User: The target is a bacterial C2H2-type domain-containing protein, possibly a single domain of it: MYKCPVCGYKGLEAPPYESGSPSFEICPSCGTEFGYDDAETDHATLRHVWIEAGAKWWSSSTCPPPGWNPYEQLREAKLPSN

The starting binder is a nanobody: QVQLVESGGGLVQTGGSLRLSCAASGRTDIIRTAGWFRQAPGKEREFVSSINGDDGSTFYANSVKGRFTISRDNAKNTVYLQMNSLKAEDTAVYYCAAGKWNYSSLFGTVLRLYWGQGTQVTVSS

Backbone model:
């Protein structure tokens, strides 16, 4: 399992980038598609937008982990919450 | 992850009407917002209209308000643009766009969209 560099979610199935190649995985927490959404926009900007929108669980097909808290997720990943 | 295909473009006289369709396929479950942009020769692509997938709210560029209507058929994964009272200045390639987020204020800005191939609309006098 791999960490999302945008929101800190730890359950990615692939590394976002491997040898410069993007995974094209969509993070279920923030909705970022690696190699697409971050091709021209940096991860800090994507994080800010997600937080400004309420830091909501993005996926409609999966549930957040039990006890999921987006601000705890950011803190544990050592990412800014604003 | 999403493919968008526009149809319904063509040649029409000033004052006429056209209806554009945008059929989505692939991972249509990830689409939260959809809309239309257009690009005239020598101009930058500009926003025309959008519809929010959650609450159905609609937005229009000032240049098309009262003449264009956006709508959606969820069963067909299709978005429509009804264009009435067409003017020469409406001549452009019209692009369907879809986004994975419902932040409609950011539609077509910071967050990247999926795009169709475009359909030509030509309004002749």
């Amino acid at each position: 399992m791999y960490k999302c560099p945008v929101c800190g979610y730890k359950g990615l199935e692939a590394p976002p980038y491997e040898s410069g190649s993007p995974s094209f995985e969509i993070c279920p927490s923030c909705g970022t598609e690696f190699g697409y959404d971050d091709a021209e926009t940096d991860h800090a900007t994507l994080r800010h937008v997600w937080i400004e929108a309420g830091a909501k669980w993005w996926s409609s097909s999966t549930c957040p982990p039990p006890g999921w808290n987006p601000y705890e997720q950011l803190r544990e990943a050592k990412l800014p919450s604003n | 992850q999403v493919q968008l295909v526009e149809s319904g473009g063509g040649l029409v006289q000033t004052g006429g009407s056209l209806r554009l369709s945008c059929a989505a396929s692939g991972r249509t479950d990830i689409i939260r917002t959809a809309g239309w942009f257009r690009q005239a020769p020598g101009k930058e692509r500009e926003f025309v209209s959008s519809i929010n997938g959650d609450d159905g709210s609609t937005f229009y560029a000032n240049s098309v308000k009262g003449r264009f209507t956006i709508s959606r058929d969820n069963a067909k994964n299709t978005v429509y643009l009804q264009m009435n009272s067409l003017k020469a200045e409406d001549t452009a390639v019209y692009y369907c766009a879809a986004g994975k987020w419902n932040y409609s204020s950011l539609f077509g800005t910071v967050l990247r969209l999926y795009w169709g191939q475009g359909t030509q609309v030509t309004v002749s006098s």

Where do they meet?

Advisor: The site includes the target's I26, G31, E33 and W58, plus a largely helical stretch from Y36 to A53. The binder's CDR3 loop, which includes positions 99 to 114 in sequential rather than antibody numbering, supplies most contacts. Its K100 forms salt bridges with target E33 and D37, while binder I30 and R32 in CDR1 rest against target W58. All structures and outcomes here come from computation, with no affinity measured.

User: What happens with V110→N and R112→Y in the binder?

Advisor: This variant is computed to be unfavorable against the start, which remains the reference, meaning the best design so far. Position 110 loses its backbone hydrogen bond to target T41, tyrosine keeps none of arginine's contacts with target Y36, and the binder shifts. Either swap could be responsible.

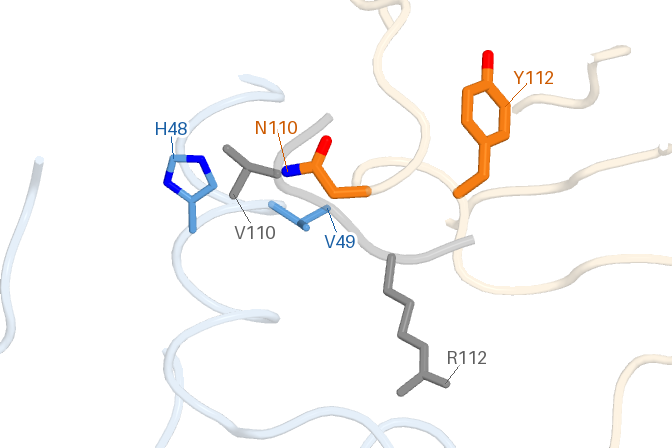
V110→N and R112→Y near target H48 and V49, with the old binder laid onto the new pose, old side chains gray, new ones orange and target residues blue. Dashes in these pictures mark polar contacts in a single prediction; the discussion ignores those that don't recur across predictions.

User: And W101→N with Y103→M?

Advisor: The pair is predicted to be deleterious. W101 lies against target G31 and D37, and Y103 against target V49 and A53. Neither replacement keeps those contacts, suggesting that the rings cover surface these side chains cannot.

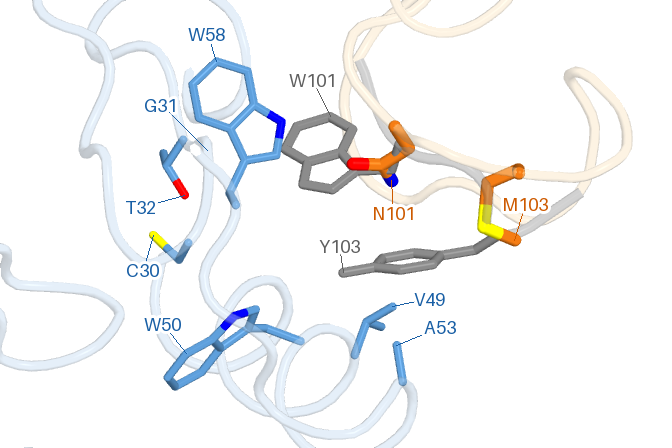
W101→N and Y103→M with target G31, V49, A53 and W58.

User: What about W101→H with L111→G?

Advisor: This is computed to be favorable and becomes the reference. Histidine still lies against target G31 and hydrogen-bonds to its backbone, whereas tryptophan bonds to target C30. Glycine gives up leucine's contact with target V49, which V110 takes over. Smaller residues may let the loop settle differently, though neither swap is isolated.

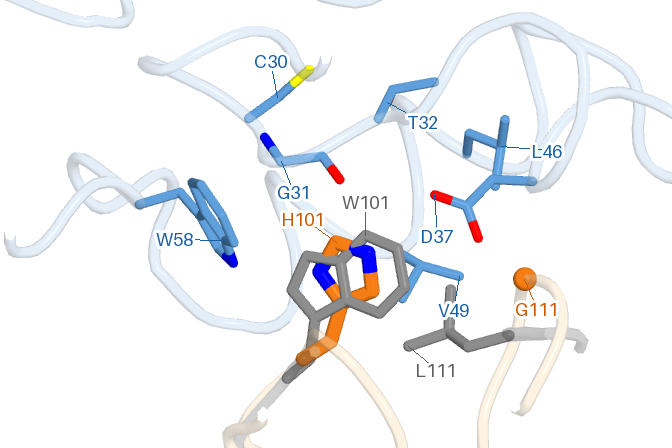
W101→H and L111→G with target C30, G31, D37 and V49.

User: How do S105→P and G111→W fare?

Advisor: They are predicted to be beneficial, and both carry forward. Where glycine only grazes the surface, tryptophan nestles against target T32, D37, L46, V49 and W50. Covering this largely hydrophobic patch plausibly helps. Position 105 has no consistent contact either way, but proline could stiffen the loop.

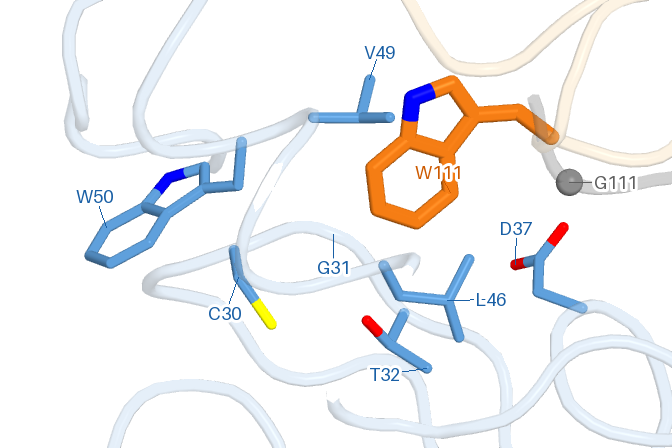
G111→W with target T32, D37, L46, V49 and W50.

User: What about G99→N with W111→G?

Advisor: That is computed to be strongly unfavorable. Tryptophan's broad packing shrinks to a light touch on target D37 and L46, and position 99 stays off the interface. Uncompensated loss of packing is a likely contributor.

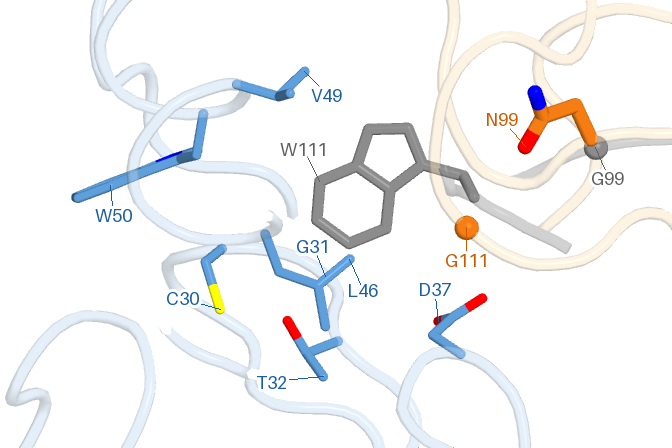
W111→G and G99→N with target D37, L46, V49 and W50.

User: And K100→I, W111→N and L113→I?

Advisor: Together they are predicted to be highly deleterious. Isoleucine cannot form lysine's salt bridges to target E33 and D37, and asparagine lacks tryptophan's broad face. No reliable pose emerges, so the fate of position 113's backbone bond to target Y36 is unknown.

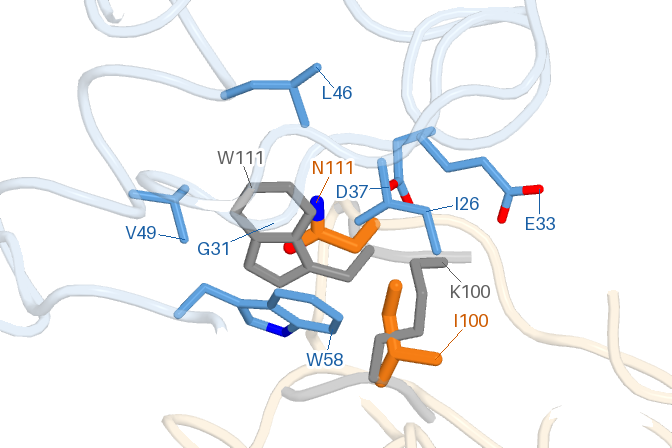
K100→I and W111→N with target E33, D37, L46 and W58.

User: What do H101→R, F107→G and W111→L do?

Advisor: They are computed to be very unfavorable, leaving the binder's placement uncertain. The swaps remove rings that meet target G31 and the patch around target L46, along with the noncontacting F107. Their separate effects cannot be resolved.

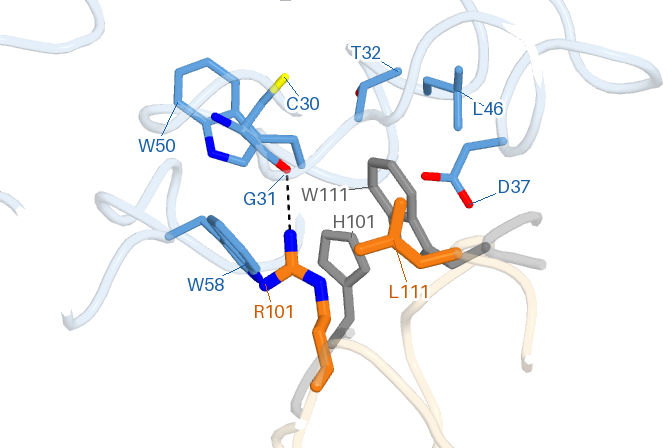
W111→L and H101→R with target G31, D37, L46 and W50.

User: How about L106→G with W111→G?

Advisor: This variant is predicted to be strongly deleterious. Position 106 has no stable contact before or after, while tryptophan's packing disappears and R112 stops leaning on target D37. Y103 regains target V49, apparently too little to compensate.

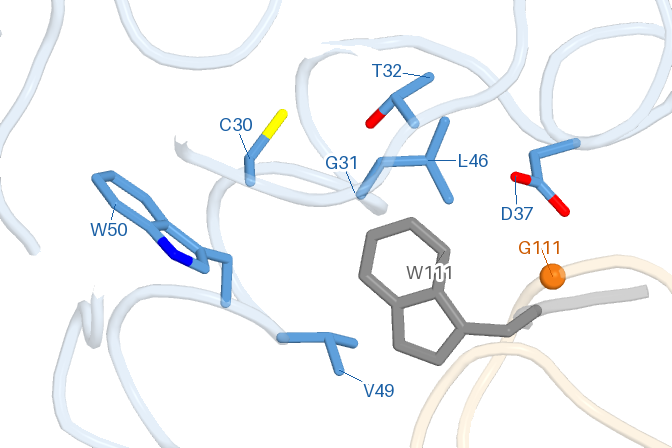
W111→G with target T32, D37, L46, V49 and W50.

User: And T109→F, W111→G and L113→P?

Advisor: The combination is computed to be favorable and becomes the reference. Tryptophan's packing goes, but G111 now makes a backbone hydrogen bond to target T41. H101 gains a hydrogen bond to target D37, and binder D54 in CDR2 pairs with target K56. Proline, lacking an amide hydrogen, loses position 113's backbone bond to target Y36, and position 109 remains without steady contact. The new polar contacts may outweigh the losses, so glycine's value at 111 seems to depend on its neighbors.

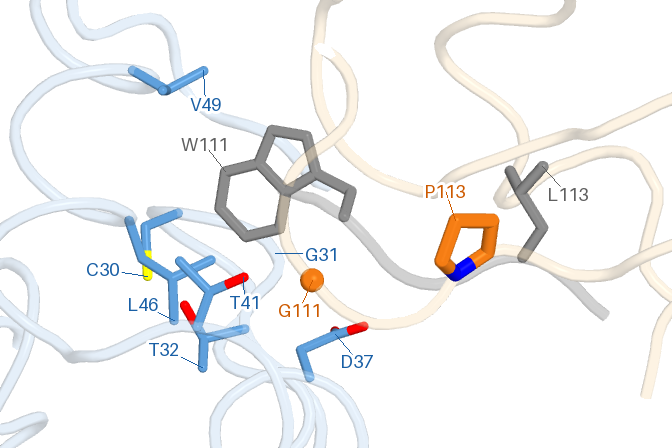
W111→G and L113→P with target D37, T41, L46 and V49.

User: What about D54→V, P105→H and P113→I?

Advisor: These are predicted to be highly deleterious, with no dependable pose. Valine cannot keep the salt bridge to target K56. The prolines only brush target E52 and Y36, so any effect of replacing them may come through loop shape.

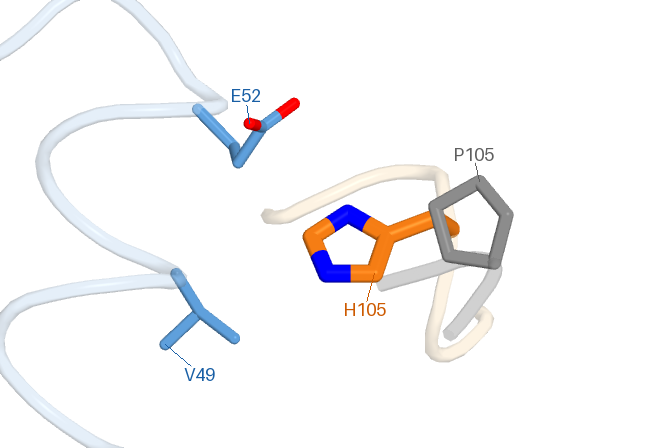
P105→H with target V49 and E52.

User: How do G53→L and P113→L fare?

Advisor: They are predicted to be beneficial, giving a new reference. Neither leucine, in CDR2 or CDR3, holds a contact with the target. H101 regains its bond to the backbone of target G31, while R112 and Y114 lose packing on target E40 and Y36, respectively. The contacts do not clearly explain the gain.

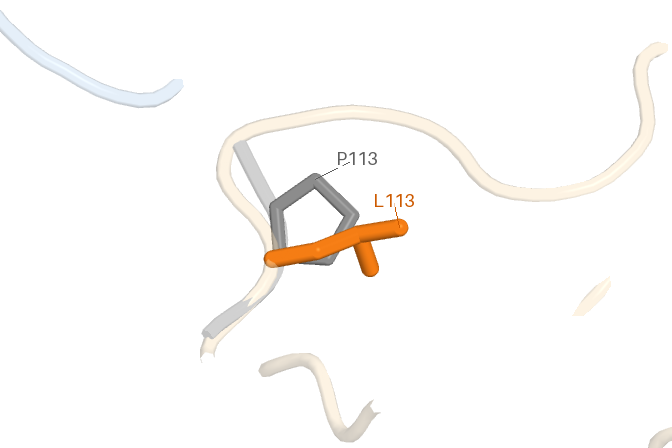
P113→L, with no target residue near enough to draw.

User: And G111→A with Y114→N?

Advisor: This pair is computed to be strongly unfavorable, and the binder cannot be placed with confidence. In the reference, G111 bonds to target T41 and Y114 only skims target E33. Even a methyl group may disturb the backbone at 111, though the other swap could matter too.

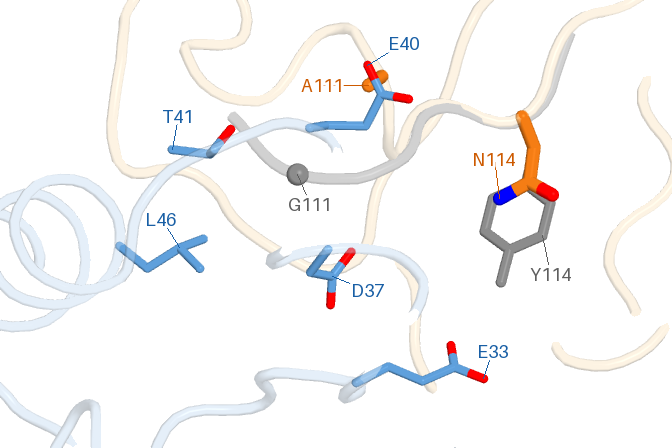
G111→A and Y114→N laid onto the earlier pose, with target E33, D37 and T41.

User: What about R32→S, S104→F and V110→H?

Advisor: The variant is predicted to be very deleterious. Binder position 32 loses its hydrogen bond and packing with target W58, and phenylalanine loses serine's bond to target E52. Histidine keeps valine's contacts with target L46 and V49 but not T41, and the pose moves.

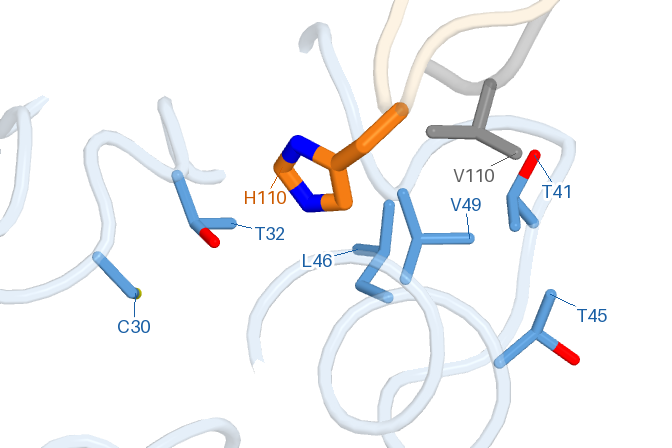
V110→H with target T41, T45, L46 and V49.

User: What do P105→M, F107→M and R112→S do?

Advisor: They are computed to be highly unfavorable. In this reference F107 spans target T45, H48 and V49, whereas methionine reaches only V49. S112 bonds to target D37 but lacks arginine's packing on target Y36, and M105 holds no contact. The binder shifts, perhaps because it has less surface to rest on.

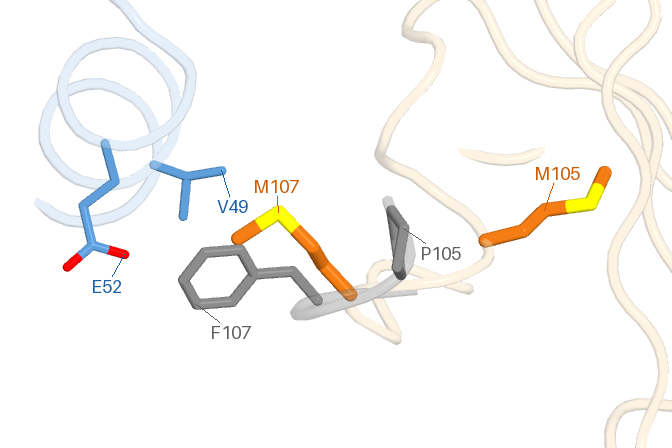
F107→M and P105→M near target V49 and E52, with the old binder laid onto the new pose.

User: And N102→K, S104→N and R112→P?

Advisor: This set is predicted to be strongly deleterious. The original residues meet target A53, E52 and Y36, respectively, and the variant has no trustworthy pose. Proline could also disrupt position 112's backbone bond to target D37.

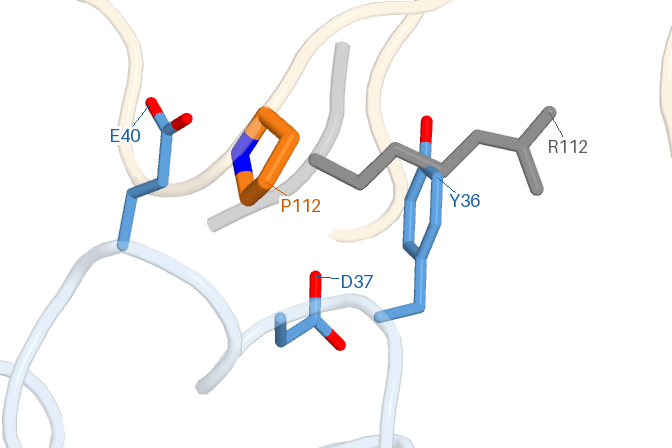
R112→P with target Y36, D37 and E40.

User: How about F107→W with G111→T?

Advisor: That is computed to be very unfavorable. Tryptophan loses phenylalanine's seat on the target helix. Threonine presses on target D37 instead of bonding to target T41, and H101 loses its hold on D37. Added bulk may crowd this part of the loop.

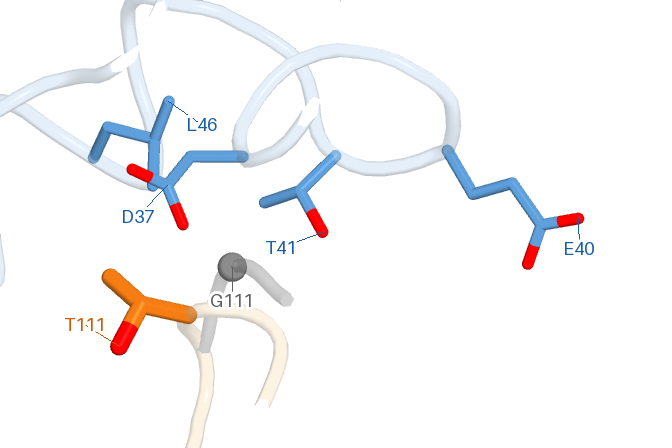
G111→T with target D37, E40, T41 and L46.

User: What happens with H101→F and S104→D?

Advisor: The swaps are predicted to be highly deleterious together. Both new side chains still touch the target, but histidine's hydrogen bonds to target G31 and D37 vanish, as does serine's to target E52. Phenylalanine's ring has no polar atoms, and aspartate may repel that glutamate, so packing alone seems insufficient.

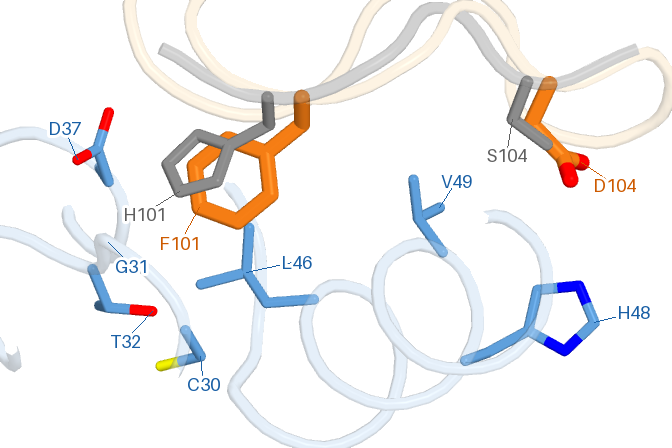
H101→F and S104→D with target G31, D37, L46 and V49.

User: And V110→N with R112→Y on this reference?

Advisor: Here they are computed to be strongly unfavorable. Valine sits against target T41, L46 and V49, while asparagine hardly reaches V49, probably a poor match for this mostly nonpolar patch. Tyrosine loses arginine's contacts with target Y36 and D37, and the pose changes.

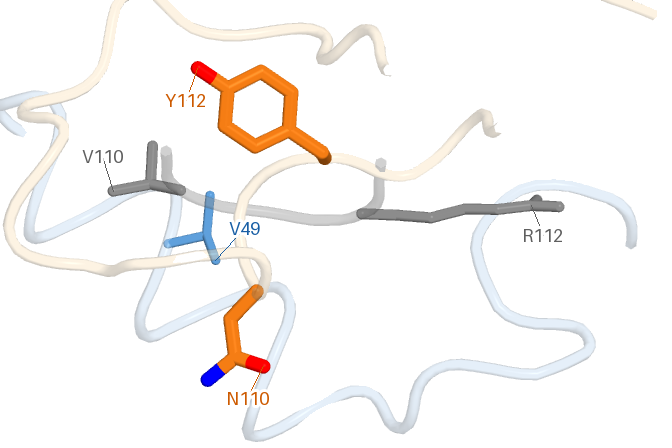
V110→N and R112→Y near target V49, with the old binder laid onto the new pose.

User: What about G111→V with R112→K?

Advisor: This variant is predicted to be very deleterious. Lysine preserves the charge and the packing on target Y36, but the backbone bonds from 111 to target T41 and from 112 to target D37 disappear as the binder shifts. Branched valine may not suit the backbone shape glycine adopts here.

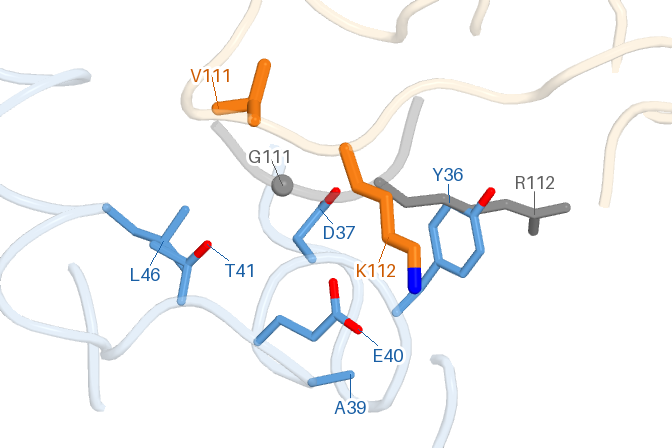
R112→K and G111→V with target Y36, D37, T41 and L46.

User: Which design is best overall?

Advisor: The reference carrying G53→L, W101→H, S105→P, T109→F and L111→G, with leucine restored at 113. It is computed to be far more favorable than the start, with a confidently predicted interface.

Its sequence is: QVQLVESGGGLVQTGGSLRLSCAASGRTDIIRTAGWFRQAPGKEREFVSSINLDDGSTFYANSVKGRFTISRDNAKNTVYLQMNSLKAEDTAVYYCAAGKHNYSPLFGFVGRLYWGQGTQVTVSS

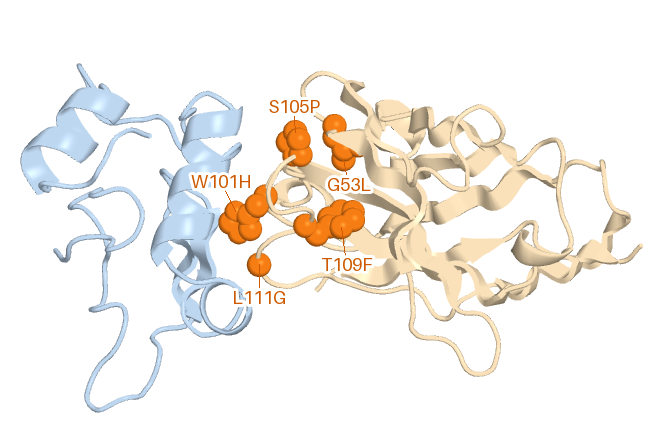
The whole final complex, with the target pale blue, the binder pale orange and side chains that differ from the start as orange spheres.

User: What does this target want from a binder?

Advisor: The predictions favor a CDR3 that combines polar anchors with nonpolar packing. K100 offers a positive charge to target E33 and D37, H101 a compact hydrogen-bonding ring to target G31 and D37, and S104 a small hydroxyl to target E52. Aromatic F107 and nonpolar V110 cover the helix around target V49, while R112 lays its long side chain against target Y36. Outside CDR3, binder I30 and R32 meet target W58, and acidic binder D54 pairs with target K56.

Position 111 depends on context: tryptophan covers a hydrophobic patch in one arrangement, while glycine bonds to target T41 in the best design. In that design, the predictions disfavor variants that enlarge 111, make 110 polar, replace F107 or R112, or strip hydrogen bonds from 101 and 104. Because every variant combines swaps, these preferences for individual positions remain inferences.